# Shaping a Minibinder for a Kurthia NUDIX Domain Protein

A methionine sits in a surface loop of a NUDIX domain protein from Kurthia, offering a flexible, nonpolar side chain close to a tyrosine and several acidic residues. This site is the target of a helical minibinder of 66 residues.

Target sequence: MEEFFDIYNRDRIKQHRQVRRGDPLPPEDLHMVIHVCIFNERGELLIQQRHKTKNSWANLYDVSCGGAALVGETSQQAAERELYEELGIMYDFSEMRPQLTMNFTRGFDDYYIIESFVDVHTLQLQEDEVQEAHFATKEEVLQLLRTEQFVPYFESFIHLLFEAKTAYGSVKNQ

Starting binder: MSRRARRRIRKLQRTANELERQRAESEDPAEREQLAKQAKVAQRLINSVRREAARDEARDAREADQ

All structures and effects on binding here are computed predictions, not measurements.

The methionine is target M90, and the binder initially meets it with T15 from helix 1 and with V41 and A42 from helix 2. Binder L12 and L45 lie against target Y84, while binder R44 forms salt bridges with target E80 and D92. Each step applies mutations to the best binder so far, called the reference.

## The surface around target M90 and D92

Step 1. Under L19Y+R44Y+D56F, predicted affinity for the target goes down sharply. In the reference, binder L19 and D56 only graze the target, whereas R44 pairs with target E80 and D92. The variant cannot be placed reliably, but losing a positive charge between these carboxylates is a plausible cause. The starting design remains the reference.

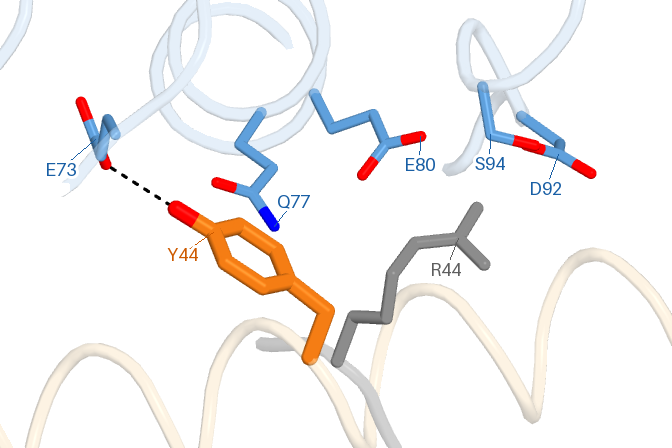
R44Y is shown near target E80 and D92, with the old side chain gray, the new one orange and target residues blue. The close-ups each come from a single predicted structure, whose polar contacts are dashed; only those that persist from model to model count as bonds in the text.

Step 2. If A42V+R51K is engineered into this binder, the target is expected to find it a looser partner. Binder V42 still touches target M90, and K51 gives up a marginal contact with target Q77. Other contacts shift, and binder K11 loses its hydrogen bond to target Q124, so the branched valine may alter how the helices sit. Neither mutation is kept.

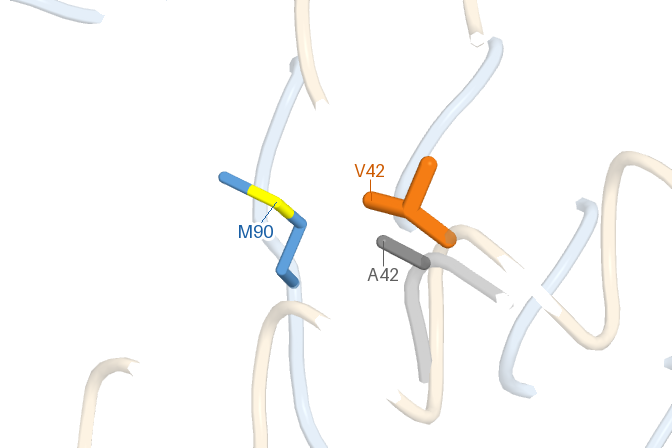
A42V is shown beside target M90.

Step 3. T15I+L19F+K37S seems to enhance modelled affinity. On helix 1, I15 reaches target Y84 as well as M90, and F19 rests on the methionine that leucine only brushed. On helix 2, S37 hydrogen-bonds to target D92, where lysine simply lay against it. Fuller nonpolar cover of the methionine probably helps, although the effects cannot be separated. This variant becomes the reference.

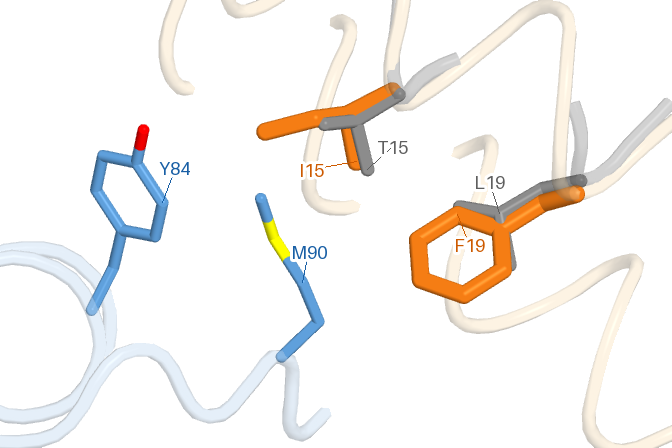
T15I and L19F are shown with target Y84 and M90.

Step 4. Assuming the binder acquires V41K+R44E+L45V, the complex is predicted to be much less stable. No dependable arrangement emerges, so any explanation rests on the old contacts. Lysine would bring charge against target M90, glutamate would face the acidic target E80 and D92, and valine might fall short of target Y84. The reference stands.

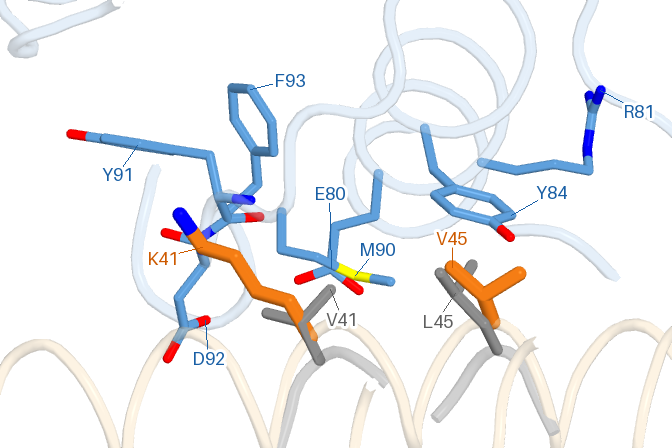
V41K and L45V are overlaid on the earlier pose, near target E80, Y84, M90 and D92.

## Helix 2, from target L70 to D92

Step 5. In the R51F+E52R variant, the computed bond with the target is stronger than in the reference. Binder F51 lies on target G72, replacing a glancing contact with target Q77. Position 52, previously unengaged, now touches target L70 and forms a salt bridge with target E73. These gains apparently outweigh the like charge of nearby target R81 and a lost hydrogen bond from binder R55 to the target V71 backbone. Both mutations carry forward.

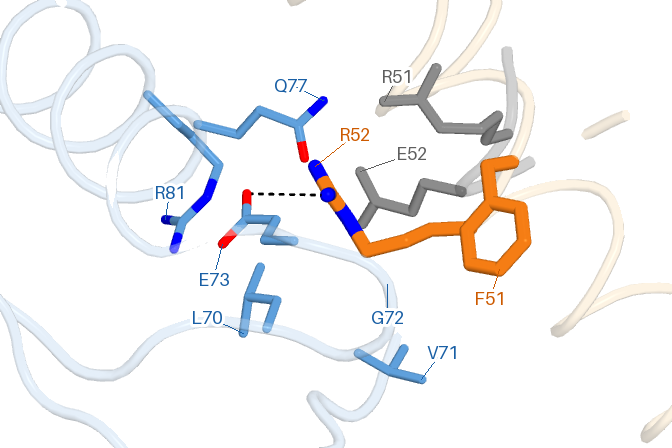
R51F and E52R are shown with target L70, G72, E73 and R81.

Step 6. Under S37N+R44K+L45F+D60E, predicted affinity falls steeply, and the binder's position becomes uncertain. Lysine retains the charge at position 44 but may not span target E80 and D92 as arginine's broad guanidinium group does. Phenylalanine may also crowd the space that leucine fills among target R81, Y84 and M90. The set is discarded.

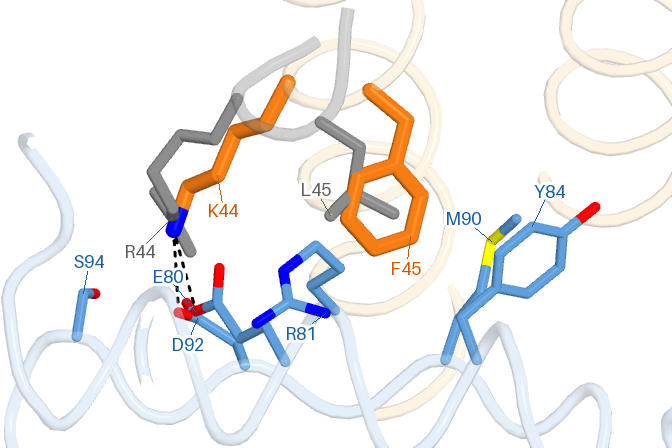
L45F and R44K are shown among target E80, R81, Y84, M90 and D92.

Step 7. If R4Q+S37G+V41I is built into the binder, the predicted result is a far looser partner. Binder position 4 stays peripheral, and I41 adds target Y91 to its neighbours. However, G37 lets go of target D92, and binder Q38 and L45 lose touch with target M90. Glycine may weaken the helix, or the larger isoleucine may displace it. The reference is unchanged.

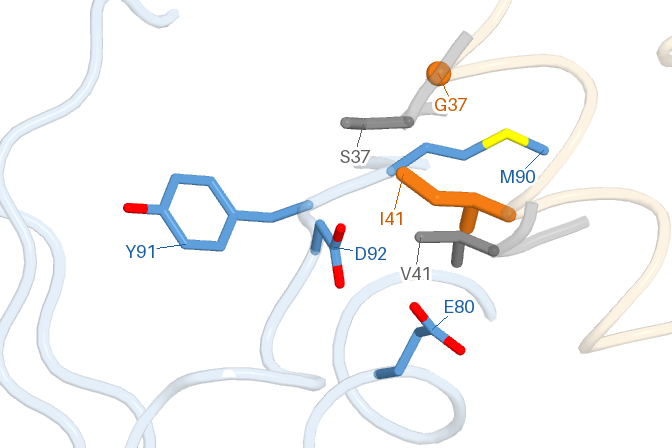
V41I and S37G are shown with target E80, M90, Y91 and D92.

## The target helix bearing E80, Y84 and E85

Step 8. L12H+R44E seems to diminish computed affinity greatly, leaving no trustworthy model of the complex. Histidine puts a more polar group where leucine met target Y84. Glutamate probably turns the attraction to target E80 and D92 into repulsion. Both mutations are dropped.

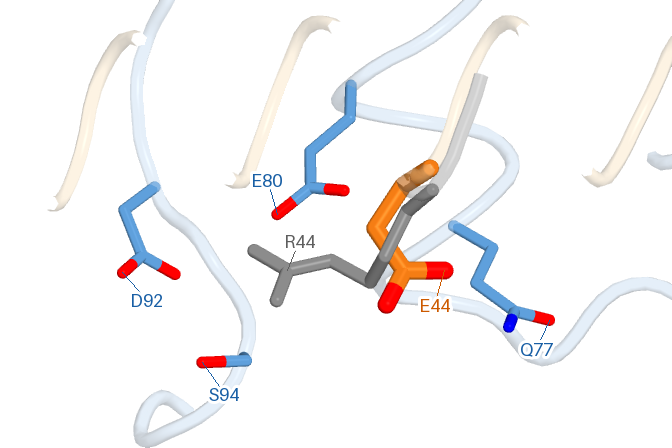
R44E is overlaid on the earlier pose, beside target E80 and D92.

Step 9. Assuming the binder acquires R8Y+R55V, the complex is expected to be more stable. Binder R8, paired with target E85 at the start, has no steady partner in the reference. Y8 lies against target Y84 and E85 and hydrogen-bonds to the latter, as suits a ring with a polar tip. Binder V55 keeps arginine's contact with target V71 but loses its hydrogen bond to target Q18. The tyrosine looks the likelier contributor, and both mutations enter the reference.

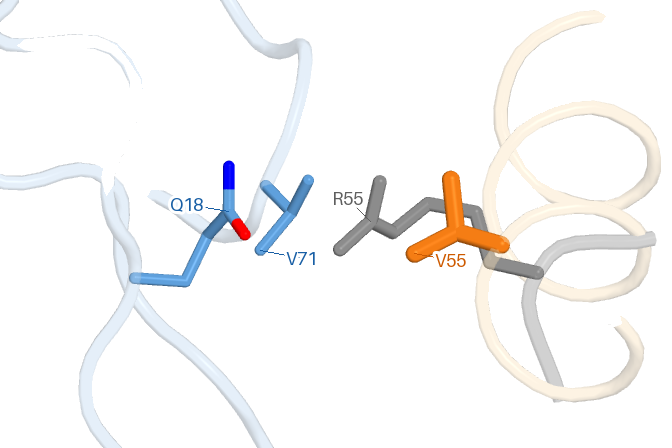
R55V is shown with target Q18 and V71.

Step 10. In the Y8F+F19Y+L45A+V55A variant, the predicted bond with the target is far weaker than in the reference. The new contacts are uncertain, but F8 lacks the hydroxyl for bonding to target E85, and Y19 adds one near target M90. The alanines remove carbon that rested on target R81, Y84, M90 and V71, probably leaving gaps. None is retained.

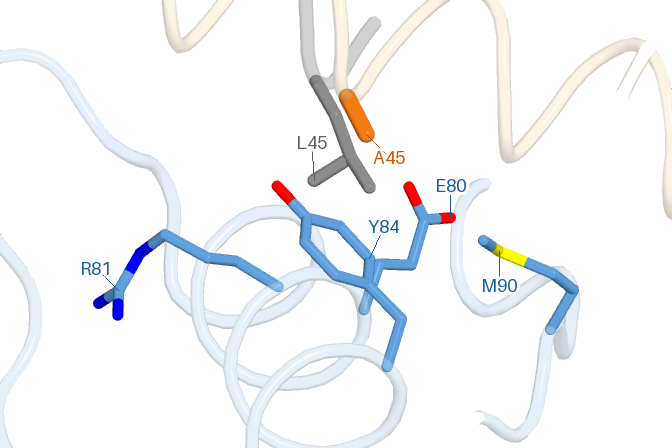
L45A is shown with target E80, R81, Y84 and M90.

Step 11. Under R44Y+R59Y, modelled affinity goes down a long way. Binder Y44 leaves target E80 and D92 for E73 and Q77, while binder R52 loses its salt bridge to target E73. Binder Y59 keeps target F4 and adds target R20. Although binder K40 takes over the pairing with target D92, this appears a poor substitute for the arginine's bridges. The reference stays.

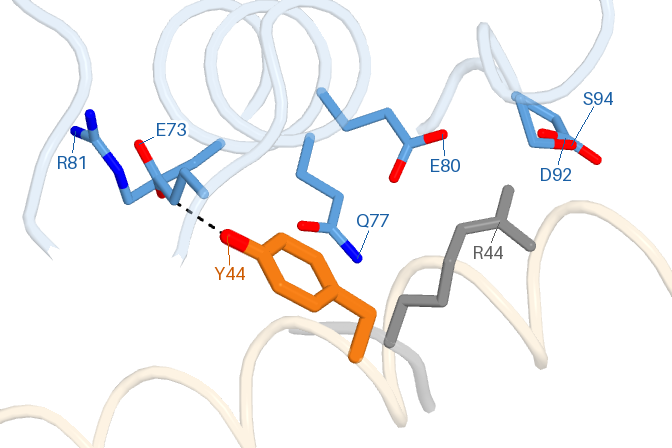
R44Y is shown with target E73, Q77, E80 and D92.

## The middle of helix 2 and its neighbours

Step 12. If K11R+L12F+V41Y+R52E is engineered into this binder, the target is predicted to find it a much looser partner. The variant has no well-defined placement. Tyrosine may be too large for valine's space among target E80, M90 and D92, and E52 reverses the charge that paired with target E73. The mutations are set aside.

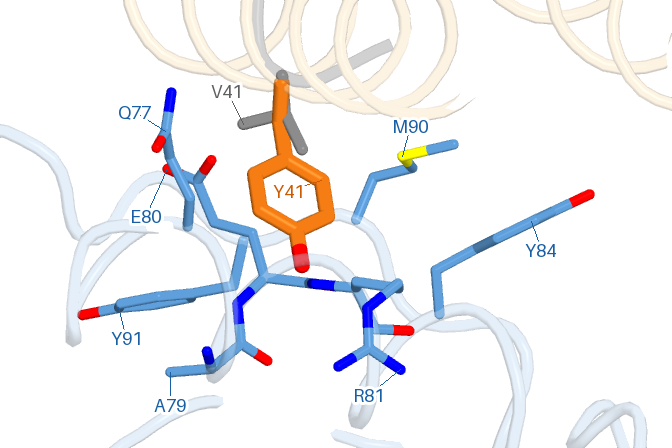
V41Y is overlaid on the earlier pose, among target E80, Y84, M90 and Y91.

Step 13. Q38L+V41F+R44I+R59M seems to diminish predicted affinity severely, and the bound geometry is again unresolved. Leucine cannot reproduce the side-chain hydrogen bonding of binder Q38, which engages the target M90 backbone. Isoleucine cannot form salt bridges to target E80 and D92, and a ring at binder position 41 probably crowds the interface. The reference is retained.

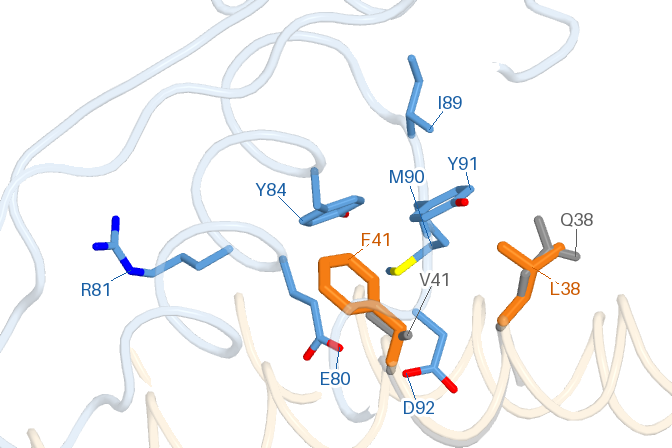
V41F and Q38L are overlaid on the earlier pose, near target E80, M90 and D92.

Step 14. Assuming the binder acquires A16K+S48G+V49G+D60R, the modelled complex is more stable. None of the new residues steadily touches the target, and of the old ones only S48 grazed target E73. Elsewhere, binder S37 hydrogen-bonds to target D92, L45 reaches target E80, and R59 pairs with target E2. Binder Q38 loses its hydrogen bond and V55 leaves target V71. Helix 2 may settle differently, but the contacts give no direct explanation. The variant becomes the reference.

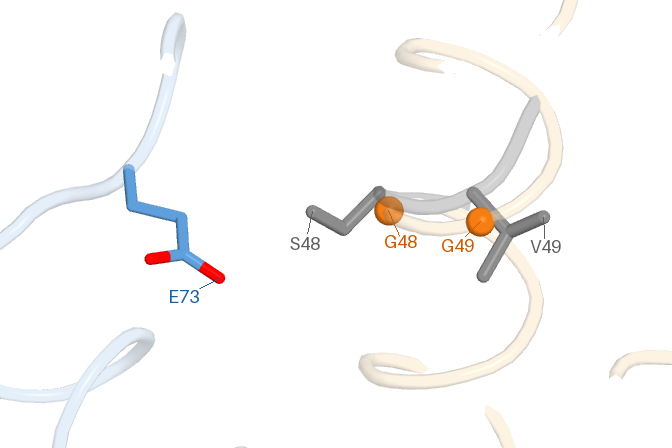
S48G and V49G are shown near target E73.

Step 15. In the R44K+L45W variant, binding is computed to be much weaker than in the reference, with no reliable arrangement of the partners. Binder L45 is by now surrounded by target E80, R81, Y84 and M90, where tryptophan probably cannot fit. As in step 6, lysine at position 44 accompanies a bulky residue at 45, so its own cost is unknown. Neither is adopted.

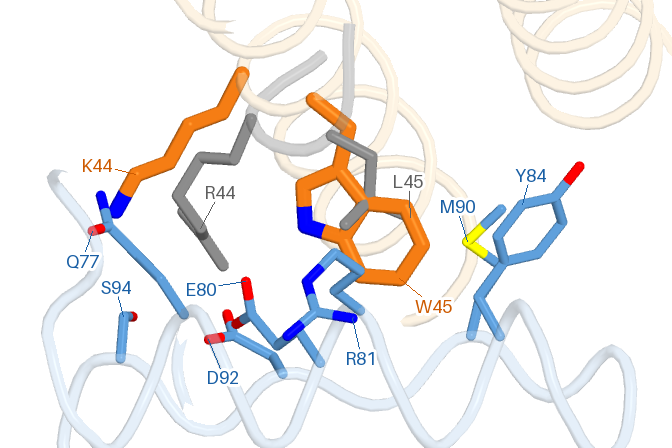
L45W and R44K are overlaid on the earlier pose, with target E80, R81, Y84, M90 and D92.

## Contacts at target V71, Y84 and M90

Step 16. Under F19Y+A42V+F51Y+E63M, expected affinity goes down. Binder Y19 and V42 still meet target M90, Y51 touches target G72 as well as V71, and M63 has no steady partner. Binder I15 gains contact with target M90 while V41 loses it. These modest shifts do not identify a cause, although A42V also accompanies the decline in step 2. The reference holds.

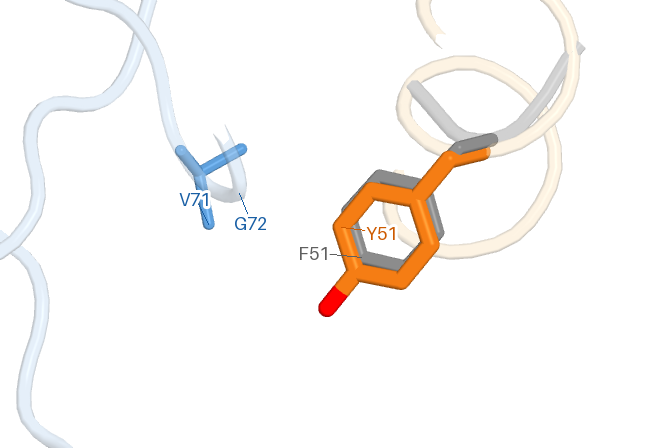
F51Y is shown with target V71 and G72.

Step 17. If L12A+I15V+F51L is introduced, the binder is predicted to be a far looser partner. The shortened side chains at positions 12 and 15 both leave target Y84, with V15 touching target M90 instead, and binder L51 only skims target V71 and G72. Binder Y8 also loses target Y84 and its hydrogen bond to target E85, suggesting that the helix 1 contacts support one another. The variant is dropped.

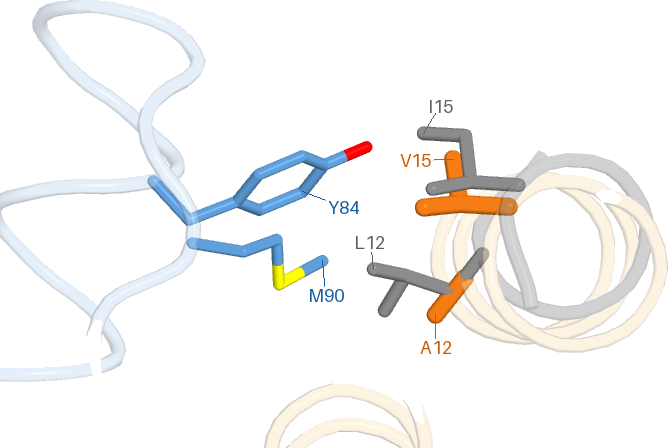
I15V and L12A are shown with target Y84 and M90.

Step 18. K11R+L12F+F19L+F51L seems to cut modelled affinity heavily. Binder R11 remains marginal, L19 falls away from target M90, and position 51 moves from target V71 to G72. Binder F12 still meets target Y84, but Y8 loses both that residue and target E85. The larger ring at position 12 may displace its neighbour. Nothing carries forward.

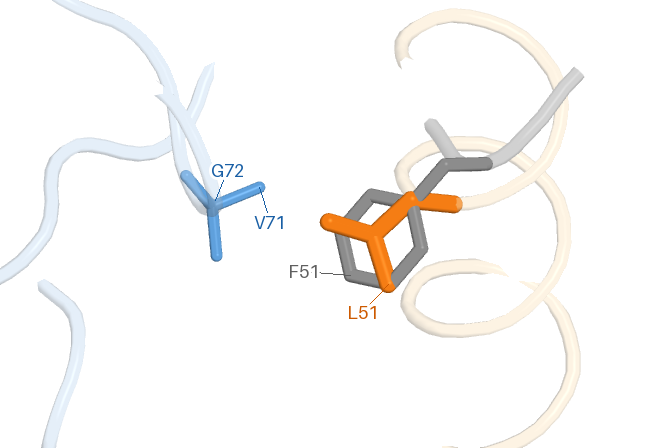
F51L is shown with target V71 and G72.

Step 19. Assuming the binder acquires A42M+R44T+L45F+R59M, the complex is expected to be far less stable. Binder M42 extends to target Y84, while F45 loses target M90 and Y8 disengages. Binder T44 touches target Q77 in place of the salt bridges to target E80 and D92, and M59 keeps target F4 without pairing with target E2. New packing, including that of binder V55 and D56, apparently fails to repay these losses. The reference is unchanged.

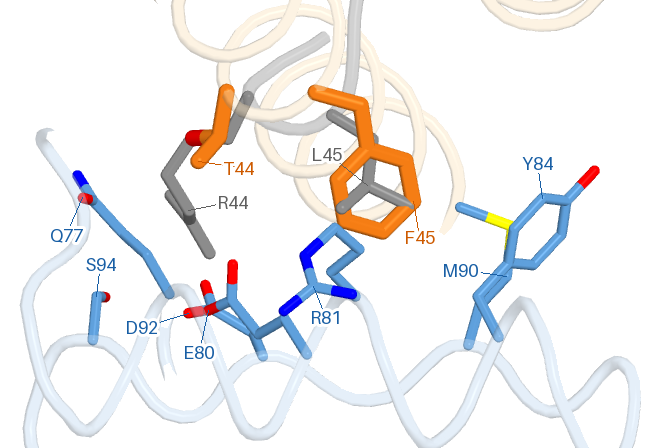
L45F and R44T are shown with target Q77, E80, Y84, M90 and D92.

## The whole interface

The best design is the reference from step 14, which is predicted to bind far better than the start, with a confidently modelled interface. It carries R8Y+T15I+A16K+L19F+K37S+S48G+V49G+R51F+E52R+R55V+D60R.

Final binder: MSRRARRYIRKLQRIKNEFERQRAESEDPAEREQLASQAKVAQRLINGGRFRAAVDEARRAREADQ

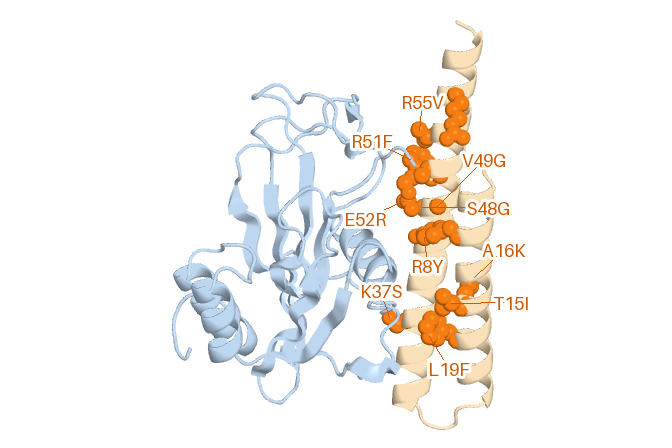
The final complex is shown with the target pale blue, the binder pale orange and side chains that differ from the start as orange spheres.

The predictions favor a closely fitted nonpolar cover over target Y84 and M90. Helix 1 supplies L12, I15 and an aromatic F19, with Y8 adding a ring and a hydrogen bond to target E85. Helix 2 supplies a compact V41, a small A42 and a medium-sized L45.

Around this core, they favor polar partners for the target's acidic groups: arginine at binder position 44 for target E80 and D92, serine at 37 for target D92, and arginines at 52 and 59 for target E73 and E2. Phenylalanine at binder position 51 covers the target loop at V71.

They disfavor replacing binder R44, enlarging V41 or A42, making L12 or L45 either larger or smaller, and trading F19 or F51 for leucine or tyrosine. Because the mutations all come in groups, each preference is an inference, best supported at positions 41, 44 and 45, where many different replacements accompany large predicted losses.